Mutating a minibinder against a DUF2190 family protein

The target, a DUF2190 family protein from a Bacteroidota bacterium: MAGVSNYEPYASNAEGLTQVLIDLKDTMAGKTVYAVAGFGALAFENVTQGAALYSRSSDGKVGLARAAGTLDEATVVGFAQTAKNTGEEVRVLTVGVLATSGLDAGDPFYLATGYGGITSTPPSTAGQYLVRVGEASTTANLIIQLEPPILLS

The starting binder, 70 residues long: QDSDYKDIDLKKLKEKDDVELYEAMLTFSNGKTLKFYLIVDDRPGGNDISLYLDDISEDEMIEIFEQIVQ

Co-folded model of the target and the binder:
Amino acid sequence: MAGVSNYEPYASNAEGLTQVLIDLKDTMAGKTVYAVAGFGALAFENVTQGAALYSRSSDGKVGLARAAGTLDEATVVGFAQTAKNTGEEVRVLTVGVLATSGLDAGDPFYLATGYGGITSTPPSTAGQYLVRVGEASTTANLIIQLEPPILLS
Amino acid sequence: QDSDYKDIDLKKLKEKDDVELYEAMLTFSNGKTLKFYLIVDDRPGGNDISLYLDDISEDEMIEIFEQIVQ
Repeated sequence: MAGVSNYEPYASNAEGLTQVLIDLKDTMAGKTVYAVAGFGALAFENVTQGAALYSRSSDGKVGLARAAGTLDEATVVGFAQTAKNTGEEVRVLTVGVLATSGLDAGDPFYLATGYGGITSTPPSTAGQYLVRVGEASTTANLIIQLEPPILLS
Repeated sequence: QDSDYKDIDLKKLKEKDDVELYEAMLTFSNGKTLKFYLIVDDRPGGNDISLYLDDISEDEMIEIFEQIVQ
């Protein structure tokens, strides 16, 4: 449960919560608001910012996911919020928008066959996994939408 | 009412290149508080506003901010 917030949502009173959301909207004047959430996990290898991560079944530590590996390696649990070294706690971003680069705006994105990458050209080789991870809203922003792996045949 | 929203306090922690990091503190009428962080990113291609609702330390939020502005 690392990384889980313990604070309550806005007010238990529906009218009060509505007013808080209105006040935030007016203060933020026409801007889009993204909720962002994640959890902390120990990295078993160095991870770069924005890397797709999986959780190793033997100990729950995270490392670089890939579509051309085992089912565990293809099961994306989130993205590295910041770069971390082996043994450090990395925030695994699970909900929100991943800041990155080199995306094709408007396209769906999938787990790449190499370690930790994503691609708009899904894997097509039997024995690899098709893993949708989101959709690019811009060339630098991935809206995260994690799906389970589908084994290609 | 005890959980009615009473006030919000925004404290700017960092600012660089049209990106700002805020600590927000909501105070409810029953005296309880809710703390969260937000990043306002007005750069071209930025995400506008990211609202961090999970349990994140101030130091971790500064690290995230610095990664964003690199």

The site centered on the target strand running from Thr32 to Tyr34. The binder's fourth strand lay alongside it, with Ile49 and Leu51 making backbone hydrogen bonds to the target's Thr32, Tyr34 and Val36. On one flank, the binder's earlier strands met the target's Val20, Leu24 and Met28. On the other, its helix rested against the target's Gln49, Gln81 and Thr82.

Every structure and outcome here was computed, and none was measured. Mutations were always in the binder, and each mutant was made from and compared with the current lead, initially the starting design.

The first mutation was Gln67Val, at a helix position that leaned on the target's Gln49. With it, the binder may well have bound about as before. Valine touched the target's Gln49 and Thr82, and the binder shifted to form new polar contacts, but the mutation was not kept.

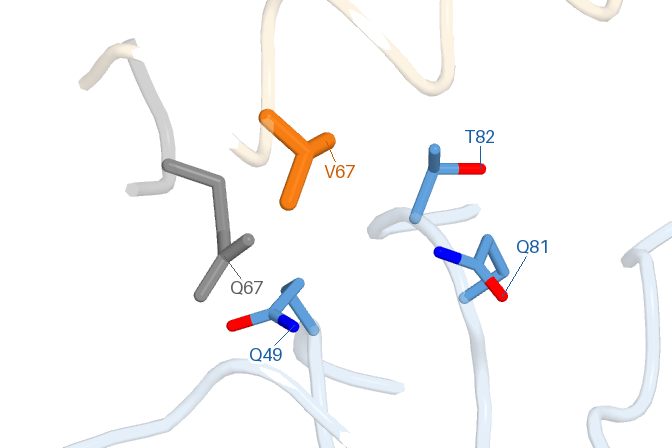
Gln67Val near target Gln49, Gln81 and Thr82, with the old side chain gray, the new one orange and the target's residues blue. Throughout, dashed lines are the polar contacts of just the one model drawn; some don't hold up in repeat predictions, and the text doesn't count them.

Ile49Thr changed a fourth-strand residue that nestled against the target's Met28, Lys31 and Val33. According to the structural model, it decreased binding, and no reliable bound arrangement emerged. A smaller, polar side chain probably suited this greasy patch poorly.

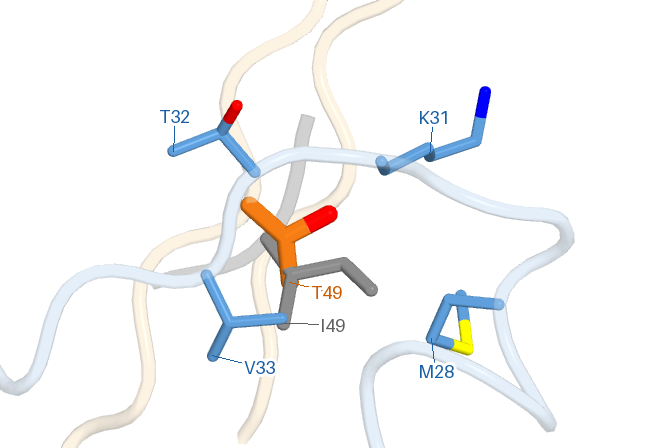
Ile49Thr with target Met28, Lys31, Thr32 and Val33.

Tyr5Thr replaced a loop residue lying against the target's Asp23. The thing to know is that it left the predicted interaction about the same. Threonine found no lasting partner and the binder's Ile8 left the target's Leu24, so both contacts seemed dispensable.

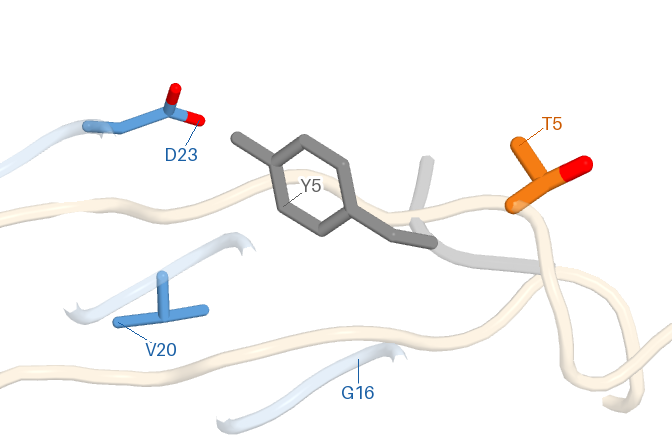
Tyr5Thr with target Gly16, Val20 and Asp23.

Next came Leu34Trp + Asp48Asn + Asp54Leu + Gln67Thr. The old residues had touched, respectively, the target's Tyr7, Lys31 and Thr32, Arg91, and Gln49. With these, the binder was expected to bind less avidly. Trp34 reached the target's Asn13 and Leu17, and Leu54 traded a salt bridge with the target's Arg91 for contact with its Ala37 and Gly38. Losing that charge pair may have hurt, though no mutation was isolated.

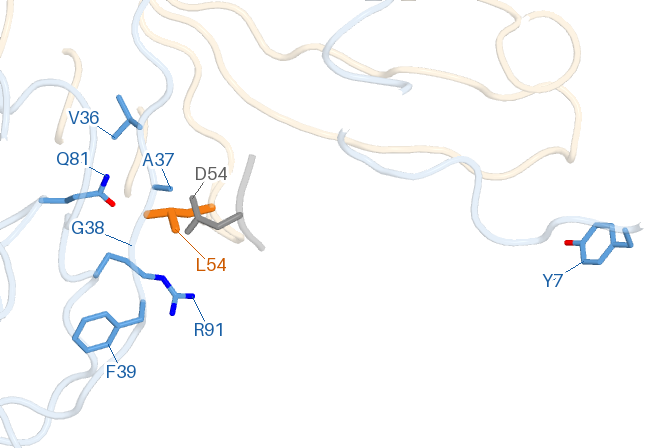
Asp54Leu with target Ala37, Gly38, Arg91 and their neighbors.

Gly46Asn added a side chain just before the fourth strand, where glycine had grazed the target's Asn141. In the model, it increased binding, and this mutant became the current lead. Asn46 hydrogen-bonded to the target's Asn141, while the binder's Asn47 left the target's Tyr34 and Val97 and paired its backbone with the target's Thr32. The gain plausibly came from the new amide bond, the extended strand pairing, or both.

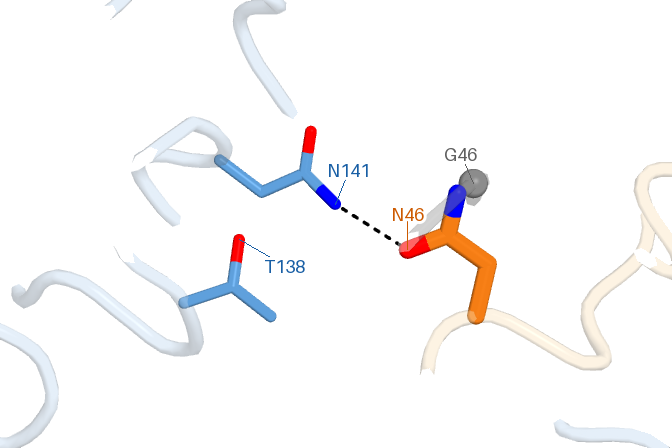
Gly46Asn with target Thr138 and Asn141.

In Gln1Ser + Asp7Ser + Asp48Ile + Gln67Val, the first two positions had no steady partners. Asp48 had touched the target's Thr32 and Tyr34, and Gln67 its Gln49 and Thr82. The combination strengthened the predicted interaction and became the current lead. Ile48 lay against the target's Tyr34 and Val97, Val67 stayed on its Gln49, and the serines remained free. Replacing a charge beside that nonpolar surface was a reasonable explanation, but Asp48Ile was never tested alone.

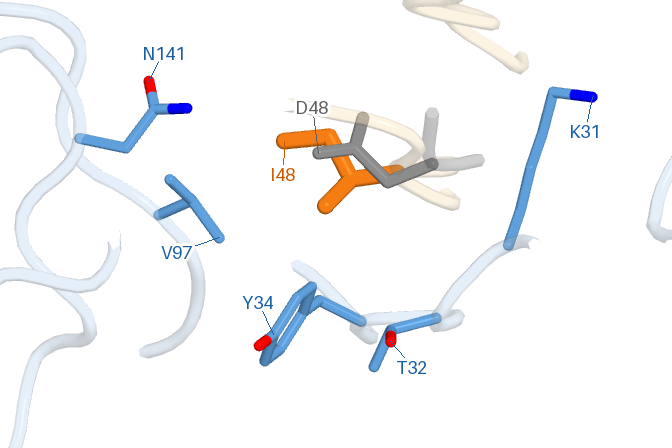
Asp48Ile with target Lys31, Thr32, Tyr34, Val97 and Asn141.

Ile48Leu then varied the residue covering the target's Tyr34 and Val97. With it, the binder may well have bound just as before. Leucine kept both partners, suggesting that the exact branching mattered little.

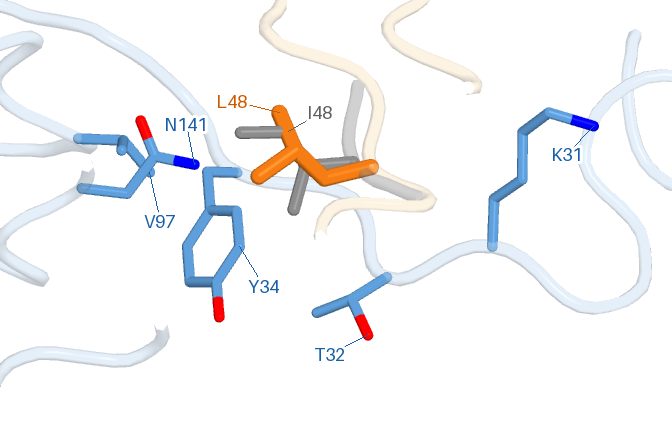
Ile48Leu with target Tyr34, Val97 and nearby residues.

Ile49Leu made the same swap next door, against the target's Thr27, Met28 and Lys31. According to the model, it left binding essentially unaffected. Leucine held those contacts and the backbone bonds, and also reached the target's Val33. Unlike threonine, it preserved the nonpolar bulk this patch seemed to need.

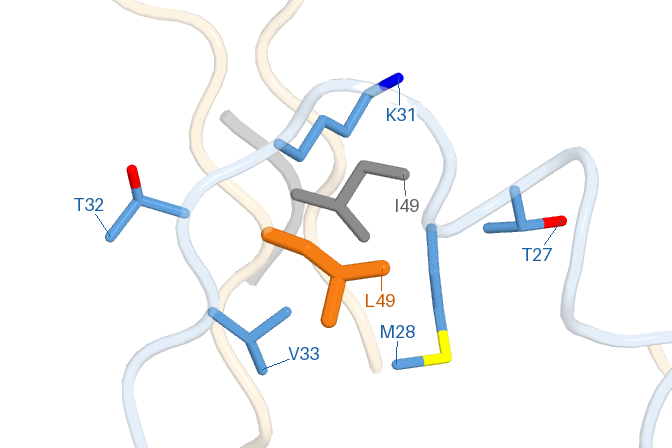
Ile49Leu with target Thr27, Met28, Lys31, Thr32 and Val33.

Ser50Gln lengthened a fourth-strand side chain that only brushed the target's Tyr34 and Val36. The thing to know is that it strengthened the modelled interaction, giving a new current lead. Glutamine lay across the target's Val36 and Val97, probably covering surface that serine was too short to reach.

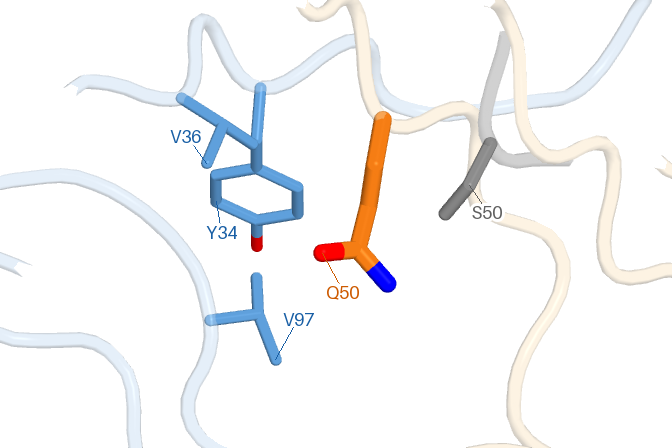
Ser50Gln with target Tyr34, Val36 and Val97.

Ser29Lys altered a loop residue with no lasting target contact. With it, the binder was expected to bind about as avidly. Lysine also found no partner, which likely explained the indifference.

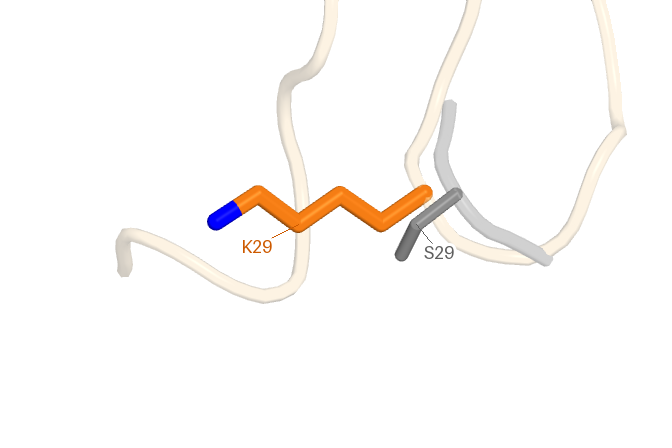
Ser29Lys, with the old binder overlaid on the new pose and no target residue near enough to draw.

Ser3Phe put a ring near the binder's N-terminus, where serine had no steady partner. In the model, it left binding much the same. Phenylalanine only skimmed the target's Tyr7 and Pro9, presumably burying too little to matter.

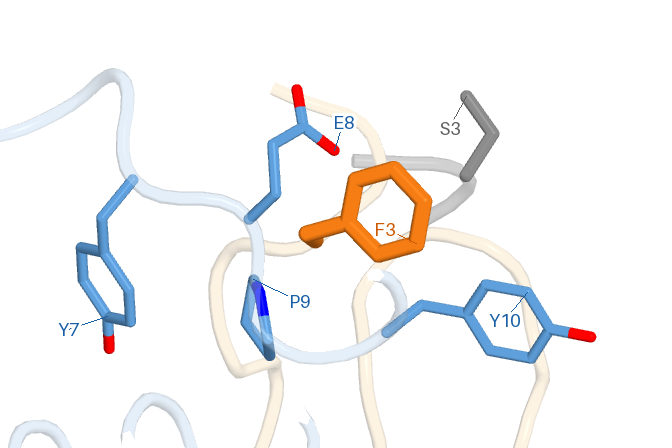
Ser3Phe near target Tyr7, Glu8, Pro9 and Tyr10, with the old binder overlaid on the new pose.

Asn46Lys revisited the loop, where asparagine by now only grazed the target's Thr138 and Asn141. This mutation weakened the predicted interaction. Lysine lay against the target's Asn141, and the binder's Glu63 gained a salt bridge with the target's Lys84. The contacts did not explain the loss, though a short, neutral amide may have fitted the loop better.

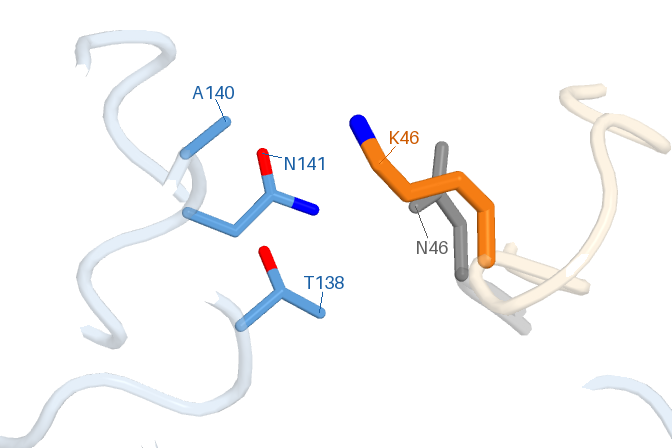
Asn46Lys with target Thr138, Ala140 and Asn141.

Asn46Lys + Asn47Ile + Ile48Val + Leu51Lys rewrote that loop position and much of the fourth strand. Asn47 had paired with the target's Thr32, Ile48 had covered its Tyr34 and Val97, and Leu51 had paired with its Tyr34 and Val36. With these, the binder may well have bound far less avidly. Lys51 kept its backbone bonds, but Ile47 lost the pairing, and both Val48 and the binder's Gln50 let go of the target's Val97. A loosened strand probably added to the cost of Lys46.

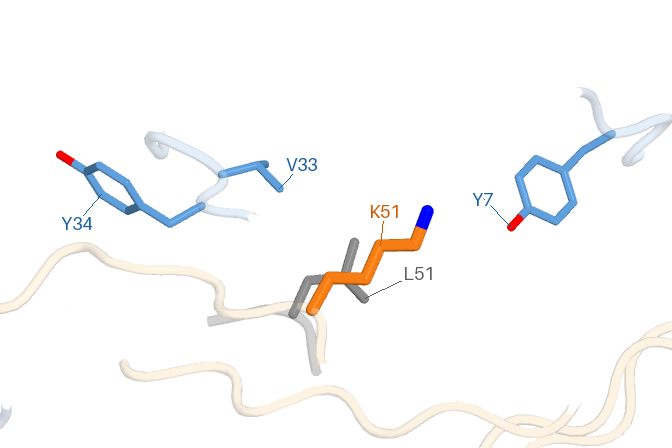
Leu51Lys with target Tyr7, Val33 and Tyr34.

Ser3Leu + Tyr5Phe + Ile48Lys + Gln50Glu followed. Ser3 had been free, Tyr5 had skimmed the target's Tyr10, Ala11, Asn13 and Leu17, and Ile48 and Gln50 had shared its Val97. According to the model, the set left binding roughly unaffected. Leu3 and Phe5 met the target's Val20, while Lys48 and Glu50 kept its Tyr34 and Val36, respectively, but lost Val97. Gains and losses may have cancelled, or neither may have mattered much.

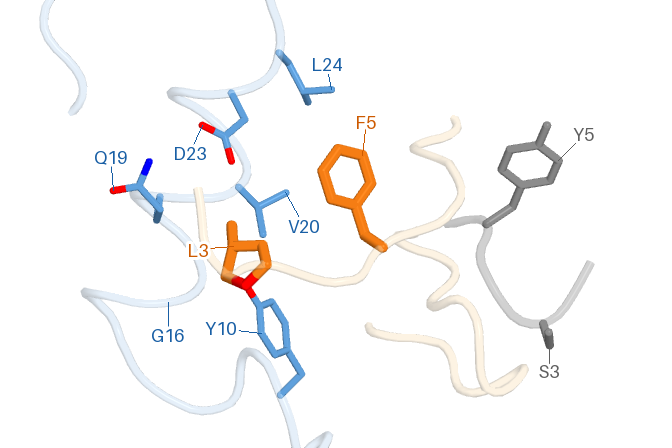
Tyr5Phe and Ser3Leu near target Val20, Asp23 and Leu24, with the old binder overlaid on the new pose.

Tyr5Phe alone removed the hydroxyl from that lightly engaged tyrosine. The thing to know is that it left the computed interaction about where it was. Phenylalanine rested on the target's Asp23, a different partner from before. Together with the threonine result, this suggested a permissive position.

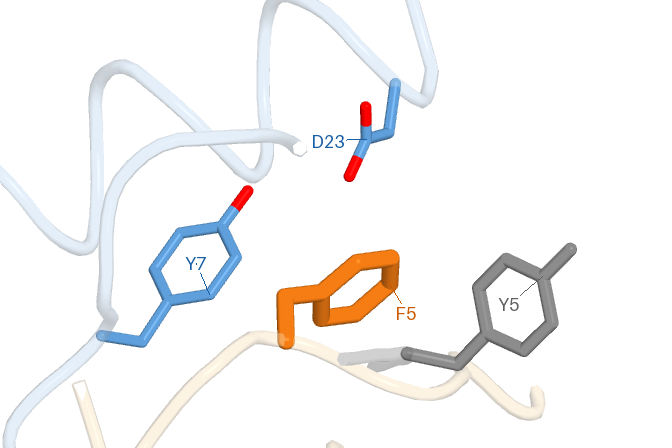
Tyr5Phe near target Tyr7 and Asp23, with the old binder overlaid on the new pose.

In Leu10Lys + Leu51Glu + Glu60Gly + Glu63Asn, Leu10 had grazed the target's Val4 and Glu60 its Arg91, Leu51 had held the strand pairing, and Glu63 had touched the target's Thr82. With these, the binder was expected to bind far less avidly, and no trustworthy complex emerged. Charging two leucines and putting glycine in the helix could have disturbed the binder's own fold, but the blame could not be divided.

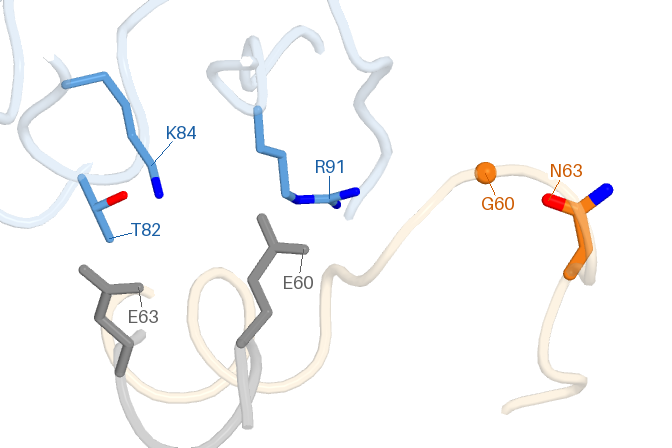
Glu63Asn and Glu60Gly near target Thr82, Lys84 and Arg91, with the mutant overlaid on the earlier design's pose.

Ile8Leu + Asn46Lys + Asn47Lys + Gln50Gly changed residues that had met, respectively, the target's Val20, Thr138 and Asn141, Thr32, and Val36 and Val97. In the model, the combination decreased binding greatly. Leu8 moved to the target's Leu24, Lys47 kept its backbone pairing, and Gly50 only brushed the target's Tyr34 and Val36. Likely contributors included the missing side chain at 50 and added positive charge near the target's Lys31.

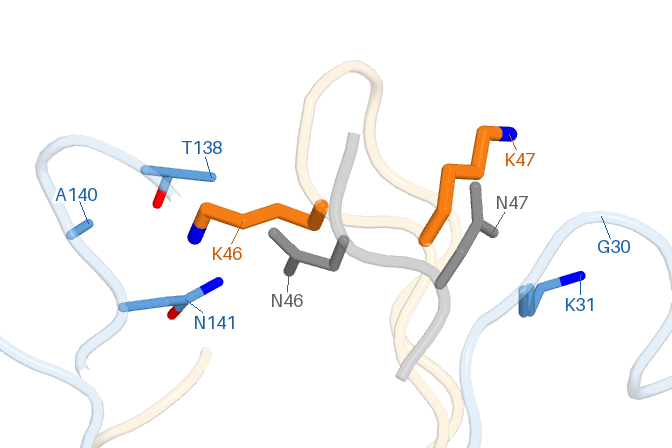
Asn47Lys and Asn46Lys with target Gly30, Lys31, Thr138, Ala140 and Asn141.

The best design overall carried Gln1Ser + Asp7Ser + Gly46Asn + Asp48Ile + Ser50Gln + Gln67Val. It was predicted to bind far better than the start, with a confidently modelled interface.

Its sequence: SDSDYKSIDLKKLKEKDDVELYEAMLTFSNGKTLKFYLIVDDRPGNNIIQLYLDDISEDEMIEIFEVIVQ

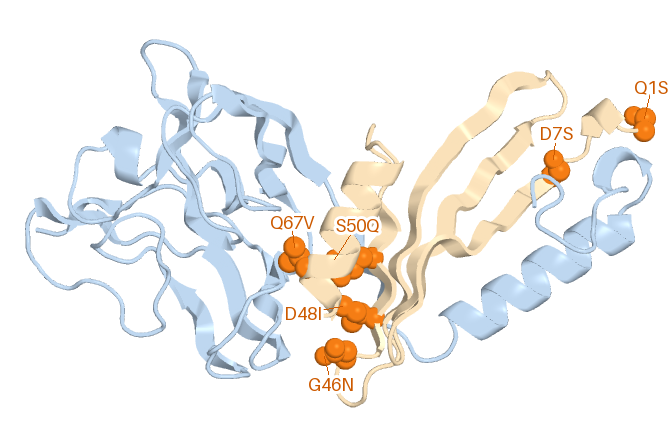
The final complex, with the target pale blue, the binder pale orange and side chains that differ from the start as orange spheres.

For this target, the predictions favored a binder strand whose positions 47, 49 and 51 paired with the backbone of the target's Thr32, Tyr34 and Val36. They favored isoleucine or leucine at 49 against the target's Met28 and Val33, and glutamine over serine at 50, reaching its Val36 and Val97. Isoleucine and leucine served equally at 48 over the target's Tyr34, although lysine was tolerated in one combination. Asparagine did best at 46, beside the target's Asn141.

Around that strand, the final model retained salt bridges from the binder's Asp42 and Asp54 to the target's Lys31 and Arg91, neither tested alone. Binder positions 3, 5 and 29 made little difference. The predictions argued against threonine at 49 and lysine at 46. Less certainly, since they appeared only in combinations, they also disfavored a charge at 51, glycine at 50 and replacing Asn47 or Asp54.